Target, a restriction endonuclease fold toxin-2 domain-containing protein from Streptomyces: MVDGVRDTEGMAVEAKFVKRPGSTYRNLDDLENGDNFQEKVLHKKDEKELYKYKAAIEYPAHAGRLRGVEVATNDPDAVPYWDALLVAHGVNGYSRHVP

Starting antibody Fv, with heavy (HC) and light (LC) chains each numbered sequentially: VH: QVQLVQSGAEVKKPGSSVKVSCKASGGDVSFFLISWVRQAPGQGLEWMGWILIINGSTNYAQKFQGRVIITADESSNTAYMELNSLKSEDTAVYYCAKIMVTVDEDVDPDDDNNKDIWGQGTMVTVSS VL: DIVLTQTPLSLPVSLGDQASISCRSSQSVKTLSGVTLLHWYLQKPGQSPKLLIYKVSNRYSGVPDRFSGSGSGTDFTLKISRVEAEDLGVYFCSQADPVLRVTFGAGTKLELK

Backbone model:
Amino acid sequence: MVDGVRDTEGMAVEAKFVKRPGSTYRNLDDLENGDNFQEKVLHKKDEKELYKYKAAIEYPAHAGRLRGVEVATNDPDAVPYWDALLVAHGVNGYSRHVP
Amino acid sequence: QVQLVQSGAEVKKPGSSVKVSCKASGGDVSFFLISWVRQAPGQGLEWMGWILIINGSTNYAQKFQGRVIITADESSNTAYMELNSLKSEDTAVYYCAKIMVTVDEDVDPDDDNNKDIWGQGTMVTVSS
Amino acid sequence: DIVLTQTPLSLPVSLGDQASISCRSSQSVKTLSGVTLLHWYLQKPGQSPKLLIYKVSNRYSGVPDRFSGSGSGTDFTLKISRVEAEDLGVYFCSQADPVLRVTFGAGTKLELK
């Protein structure tokens, strides 16, 4: 479930805020090179969540009103991670750093 | 039809910079991730980096880190690649491309996200 | 960085021949989800590359069925069952990793004897 919709821009907003920005597995280096079990579990969970966003964007009642998803995060290292995952899964969207 | 159209050929002196544009049009292109790829004469393809047009997020090949700046103008759906401190070995055709990277099992060929699209290329010649 | 090594670099053929091109990666090209983003492109003189095969074995839209791809792990192969004149050019393998960085093989020139 997404956290909100900005009607004037047609973007669903999903908040991904953490206690310690920069100390998570959500970054391009760990996405590319991570091979431990905890990293794989987190990345697979994030992939499953992307299918929820895609289904919401494609749902007929939302057609023409919902363009995509904005992943708002307080971790600047997570922005390109979410961007790469969204693109790889064909989900219209982007990530934005919110300090 | 979605297309990528690049700026024209350029001739540059060593030590100068070049900025190549790539305009995406013909669909819902604001969510495109645009790669820049170059090809020296008679040589292979070399990926330089990508940009997500809508938010300006980038990822650079290590070889080009510090020399290349990739930017975008979301309002015109145009990506730019600037290469600094040009040398003769930078003589190449520079392509922008939306490279197909979907991991999804079922691929809808009519979905623009599943298309593989290359610009026409921009020849940059660096000569003294 | 992943290195893709293509063999041969030049492949002389007669029209109607079967052709086979190898692409070997320096390390596994599978993503965390198990998907291998290994593709094959054809570049004809004066043109941009054109996608032929995506994700190892899937033919891109409009690509004739004489093209087939196979492989797993670090070894991948493109086959052309019966070479036609429009198939001549340079073939590249490519891979994209989970952060969507791309690398290309050096290319294989398919040319007439």

All structures and binding outcomes here were computational predictions, and none was measured in an assay.

## Candidate 1

For HC S30→R/LC P98→V, predicted binding improved, and this became the reference. LC V98 in CDR-L3 kept proline's contact with target L31, while HC R30 in CDR-H1 sat near the like-charged target R67. Neither explained the gain, though HC W50 newly rested against target P80.

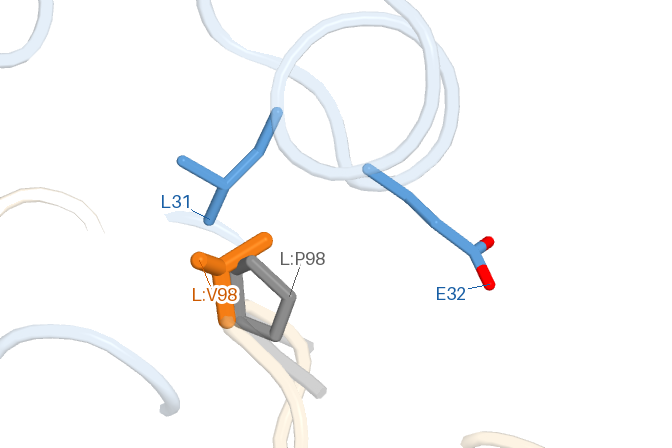
LC P98→V beside target L31 and E32, with the old side chain gray, the new one orange and target residues blue. Each close-up shows one of several predicted models, with close polar atoms joined by dashes; the text follows the consensus of the predictions, so the two can differ.

## Candidate 2

HC L33→H/I54→N/V103→A with LC V99→I sharply weakened predicted affinity. HC A103 in CDR-H3 kept its backbone hydrogen bond to target A88 but lost valine's packing against target A88 and H89. The other three positions kept their partners, although putting polar side chains against target V87 (HC H33) and Y94 (HC N54) may have been costly.

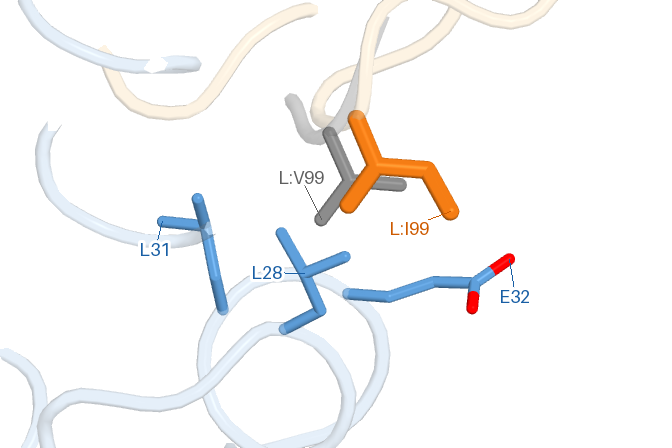
LC V99→I with target L28, L31 and E32.

## Candidate 3

Modelled binding by LC S33→R/L100→I surpassed that of the reference, and both substitutions were carried forward. LC I100 covered target A84 and V87 as leucine had, and LC R33 in CDR-L1 only grazed target E47 and H89. Neighbouring LC L32 traded target H43 for L85, a plausibly better hydrophobic match.

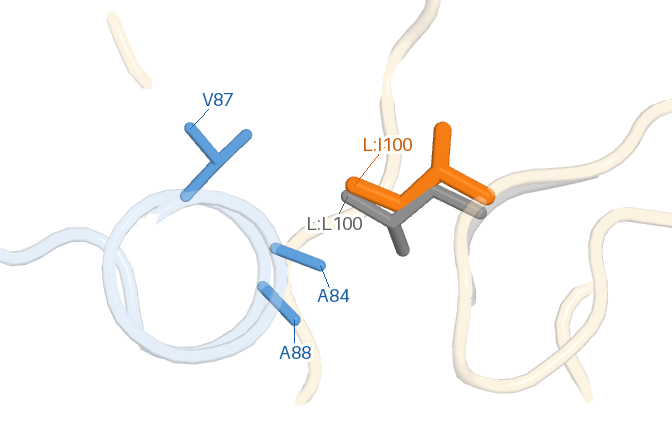
LC L100→I with target A84, V87 and A88.

## Candidate 4

HC S57→R/D104→E made for a worse predicted binder. In CDR-H2, HC R57 turned serine's hydrogen bond with target D83 into a salt bridge, while HC E104 gave up a salt bridge to target K54 for contacts with target Y51 and H89. HC W50, L52 and N59 all lost packing, suggesting that the long arginine disturbed its loop.

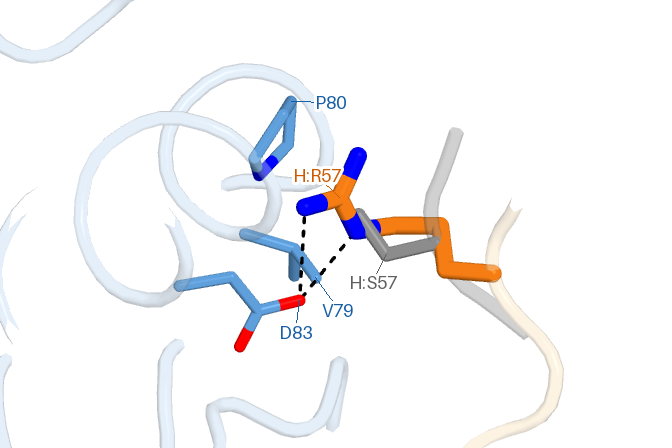
HC S57→R with target V79, P80 and D83.

## Candidate 5

By the model's reckoning, HC I99→K/N113→R bound about as well as the reference and was not kept. HC R113 in CDR-H3 held on to target G90 and exchanged a hydrogen bond with target N92 for a salt bridge to target E58. HC position 99 made no stable target contact as either residue.

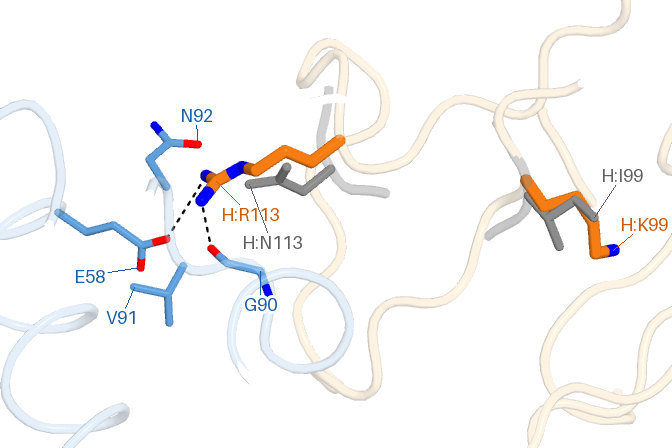
HC N113→R and I99→K with target E58, G90 and N92.

## Candidate 6

For HC L52→N/S57→Y with LC V98→N/V99→S, predicted binding stayed about level, so the reference stood. HC N52 gained a hydrogen bond to target D83 but left Y94, while HC Y57 gave up its bond to D83 to lie against target P76, V79, P80 and H97. LC N98 bonded to the backbone of target L31, and LC S99 lost target L28 and L31. Gains and losses may have cancelled.

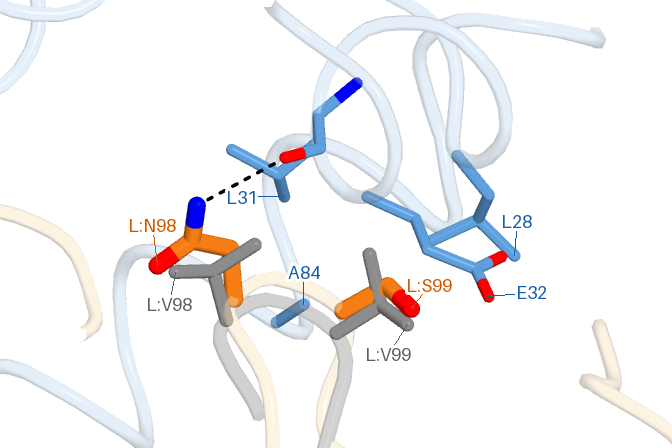
LC V99→S and V98→N with target L28, L31 and E32.

## Candidate 7

HC D28→R/L33→T/L52→S with LC D97→V greatly weakened predicted affinity. HC R28 lost aspartate's salt bridge to target R67, HC T33 scarcely reached target V87, and HC S52 lost target D83 and Y94. LC V97 removed a like-charge pairing with target E32, but that relief apparently could not offset the lost contacts.

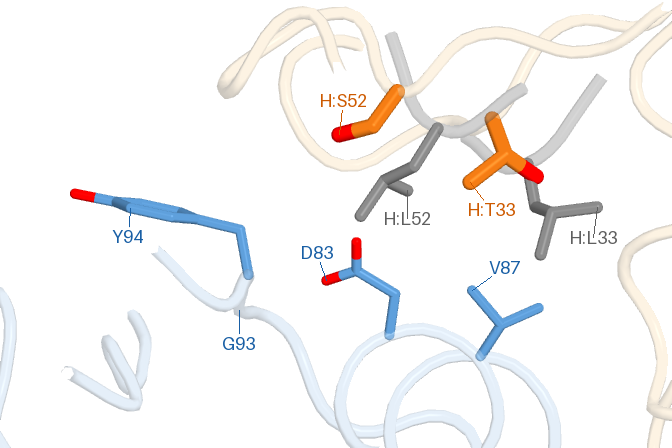
HC L52→S and L33→T with target D83, V87 and Y94.

## Candidate 8

Modelled binding by HC F32→W/L52→N/M100→Q/N113→R exceeded that of the reference, which it replaced. HC N52 hydrogen-bonded to target D83, and HC R30 and F31 took up packing against target Y94. HC R113 paired with target E58 despite the nearby target K54. HC W32 and Q100, like their predecessors, made no lasting target contact. HC N52 and R113 had each appeared in a neutral candidate, so neither could be credited alone.

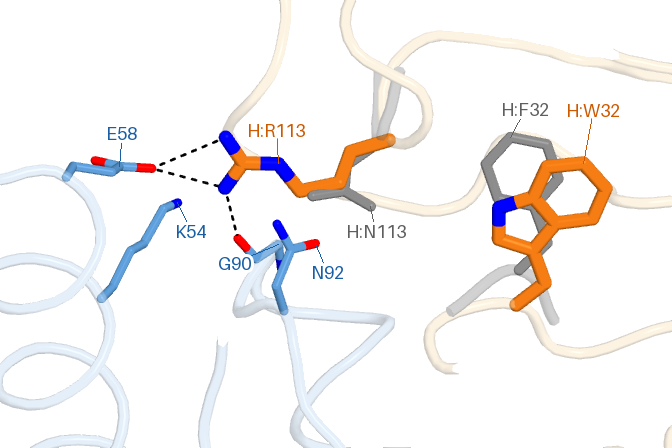
HC N113→R and F32→W with target K54, E58 and G90.

## Candidate 9

HC I54→R/T58→N with LC L32→P/R33→L made for a poorer predicted binder. In the reference, LC L32 lay against target A88 and H89, and LC R33 now hydrogen-bonded to target Y51. The substituted loop lost those interactions and leaned toward target H43, K44, E47 and K48, a polar surface that probably suited proline and leucine less well. Both HC positions kept their partners.

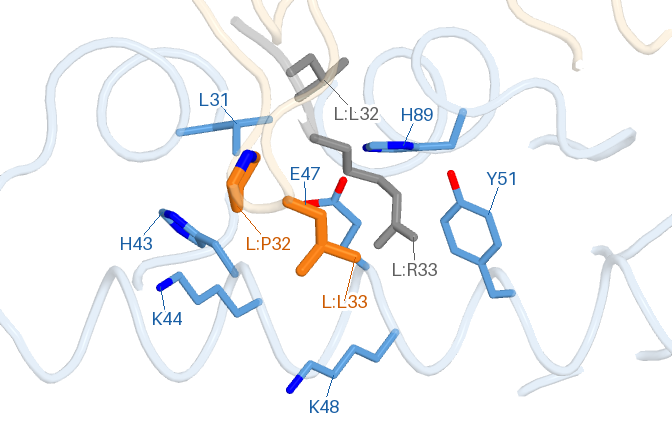
LC R33→L and L32→P with target K44, E47, Y51 and H89.

## Candidate 10

The model rated LC R33→L/D97→Y a weaker binder than the reference. LC L33 again lost the hydrogen bond to target Y51 and the contact with H89, and LC Y97 only brushed target E32. HC V103 also lost its backbone bond to target A88. This second decline with leucine pointed toward a preference for arginine at LC 33.

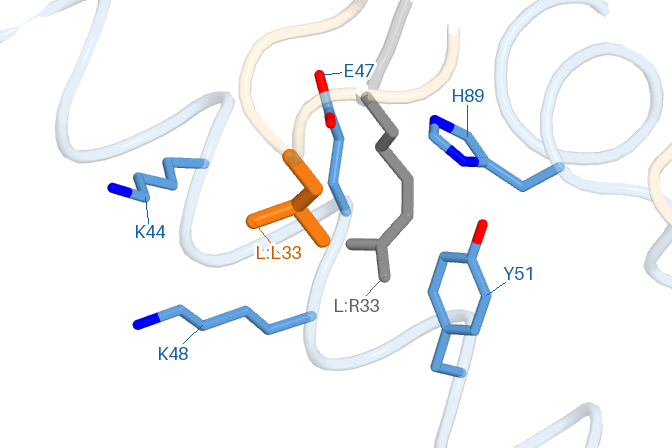
LC R33→L with target E47, K48, Y51 and H89.

## Candidate 11

For HC N52→L/R113→N, predicted binding deteriorated. HC L52 regained target Y94 but could not hydrogen-bond to D83, and HC N113 had no stable contact in place of arginine's hold on target E58 and G90. Since HC W32 and Q100 remained, the gain in candidate 8 appeared to need at least one of the two reverted residues.

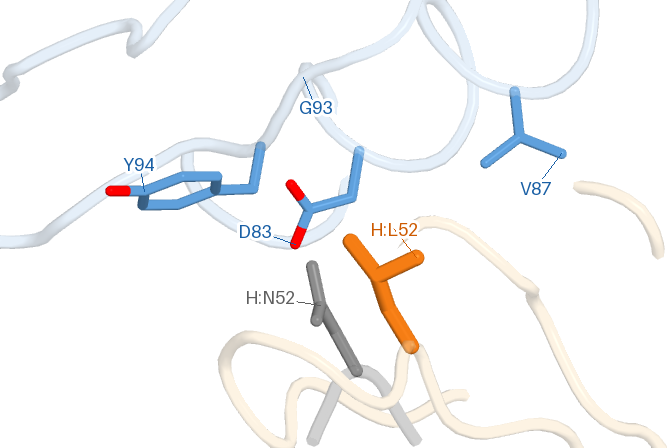
HC N52→L with target D83 and Y94.

## Candidate 12

HC S57→R/V103→M with LC R33→W/D97→G lowered predicted affinity substantially. HC R57 again formed a salt bridge with target D83, HC M103 added packing against target A88, and LC G97 let go of target E32. LC W33 left target Y51 and reached target L31, E47 and L85. The pose shifted and HC contacts with target P80 and Y94 were lost, perhaps to accommodate the added bulk.

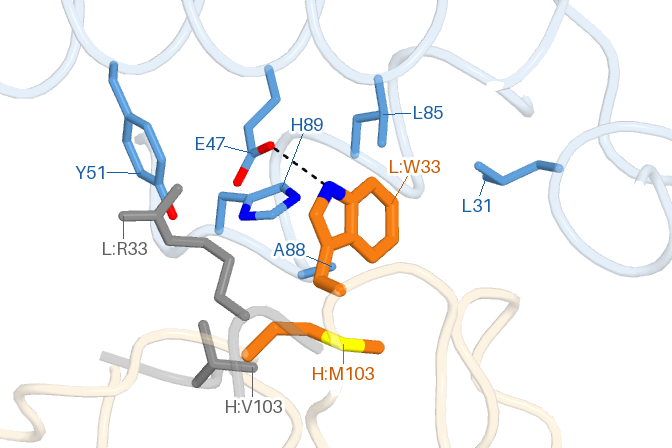
LC R33→W and HC V103→M with target E47, Y51, L85 and A88.

## Candidate 13

Modelled binding by HC R30→V/T102→S resembled that of the reference, which was retained. HC V30 lost arginine's bond to the backbone of target E9 and most contact with Y94, but also shed the like charge near target R67. HC S102 moved its hydrogen bond from the backbone of target V87 to that of G90, so either small hydroxyl residue seemed adequate.

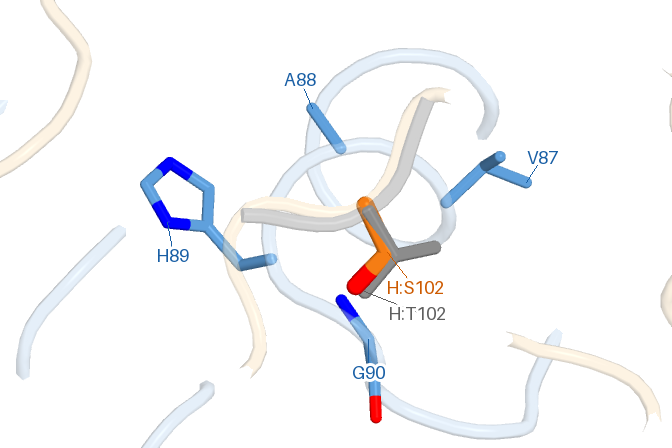
HC T102→S with target V87 and G90.

## Candidate 14

HC W50→N/N52→R made for a much worse predicted binder. HC N50 lost tryptophan's cover of target P80 and A84. HC R52 formed a salt bridge with target D83 and reached V87 and G93, but HC R30 and F31 left target Y94. The new charge pair apparently could not replace the lost nonpolar packing.

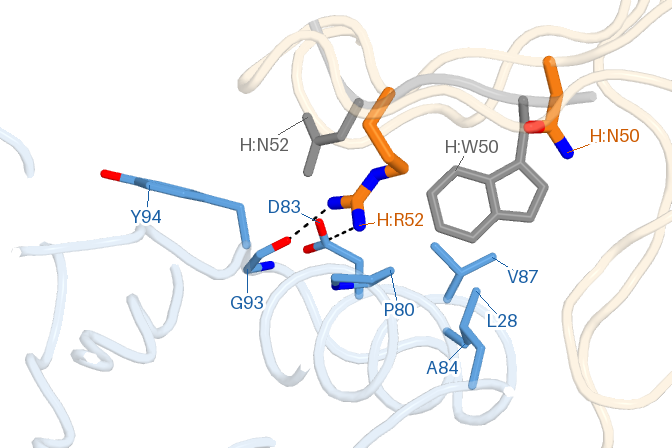
HC N52→R and W50→N with target P80, D83, A84 and V87.

## Candidate 15

In the model, HC N52→V/N59→R bound more weakly than the reference. HC R59 kept its contact with target L28 and added salt bridges to target D29 and E32. HC V52 touched target D83 without a hydrogen bond, and HC N55 and S57 lost target V79. Loosening around D83 may have outweighed the added charge pairs.

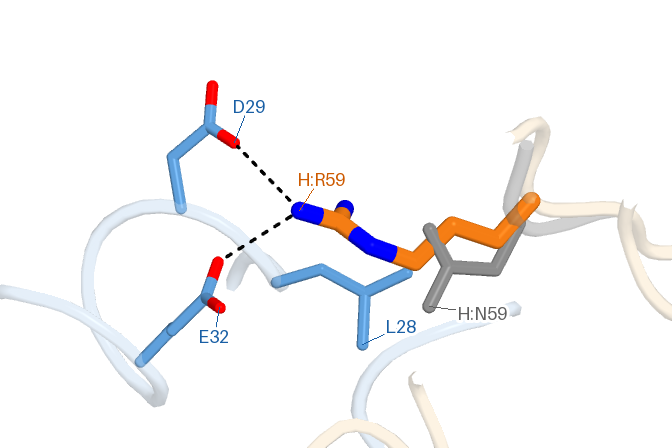
HC N59→R with target L28, D29 and E32.

## Candidate 16

For HC R30→Q/L33→M/E105→L with LC L32→Y, predicted binding was essentially unchanged, and none was adopted. HC M33 and LC Y32 kept their contacts and added target D83 and L85, respectively. HC L105 lost both a salt bridge to target K54 and a like-charge pairing with E58, plausibly an even trade. HC Q30 lost arginine's hold on target E9 and Y94, as valine had.

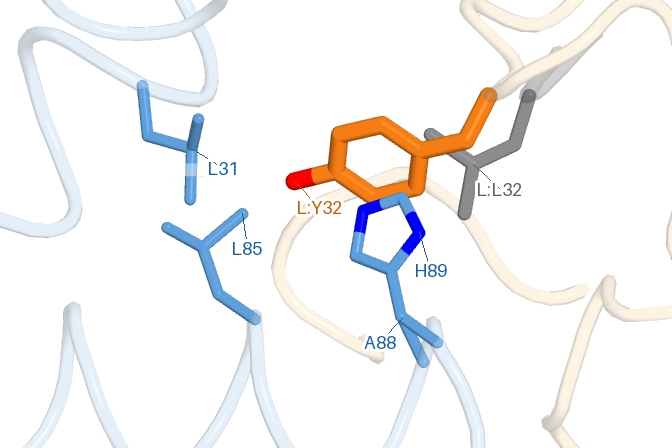
LC L32→Y with target L85, A88 and H89.

## Candidate 17

HC R113→N/LC V99→A weakened predicted affinity. HC N113 lost target E58 and G90 and only skimmed N92, while LC A99 was too short to pack well against target L28, L31 and E32. Serine at LC 99 had been tolerated in candidate 6, so losing the arginine was the likelier cause, though the two were not separated.

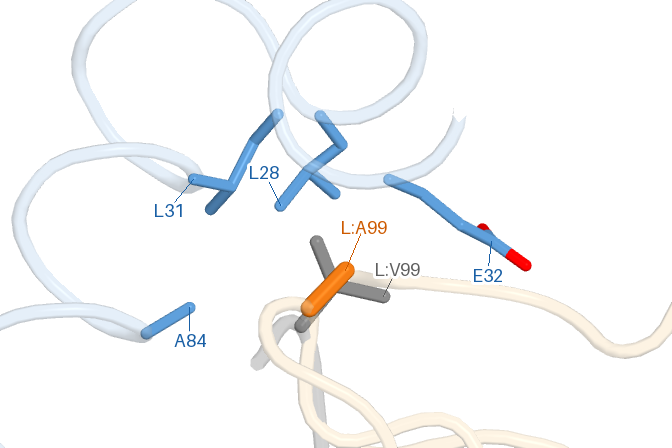
LC V99→A with target L28, L31 and E32.

## Final design

Candidate 8 was the best overall, with a confidently modelled interface and far better predicted binding than the start. It carried HC S30→R/F32→W/L52→N/M100→Q/N113→R and LC S33→R/P98→V/L100→I.

Final sequence: VH: QVQLVQSGAEVKKPGSSVKVSCKASGGDVRFWLISWVRQAPGQGLEWMGWINIINGSTNYAQKFQGRVIITADESSNTAYMELNSLKSEDTAVYYCAKIQVTVDEDVDPDDDRNKDIWGQGTMVTVSS VL: DIVLTQTPLSLPVSLGDQASISCRSSQSVKTLRGVTLLHWYLQKPGQSPKLLIYKVSNRYSGVPDRFSGSGSGTDFTLKISRVEAEDLGVYFCSQADVVIRVTFGAGTKLELK

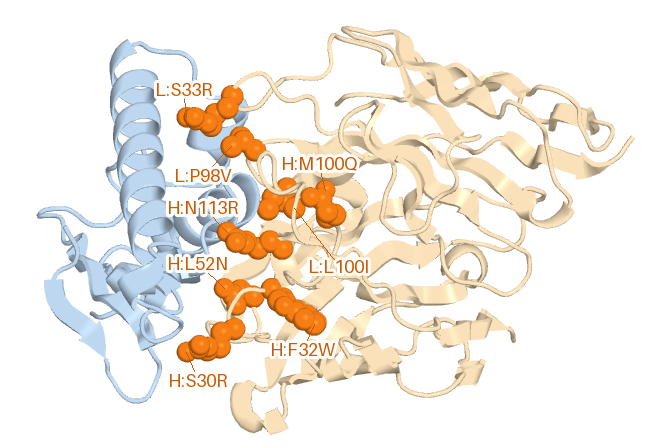
The final complex, with the target pale blue, the binder pale orange and side chains differing from the start as orange spheres.

The predictions favored nonpolar cover along the target helix from V79 to H89, supplied by HC W50, HC L33 or M33, LC I100, and LC L32 or Y32. HC F31 and I54 covered target Y94, and LC V98 and V99 met the patch around target L31. Target D83 was best served by short hydrogen-bond donors, HC N52, N55 and S57. At the edges, the favored design placed arginine at LC 33 for target Y51 and at HC 113 for target E58 and G90, with HC D104 opposite target K54. HC 30 and 102 were more permissive.

Although these substitutions were never tried singly, the predictions argued against arginine at HC 52 or 57, small or polar replacements at HC 33 or 50, and hydrophobic residues at LC 33. Every candidate replacing LC D97 also fared worse, despite its like charge beside target E32. Added salt bridges did not rescue candidates that lost the surrounding packing.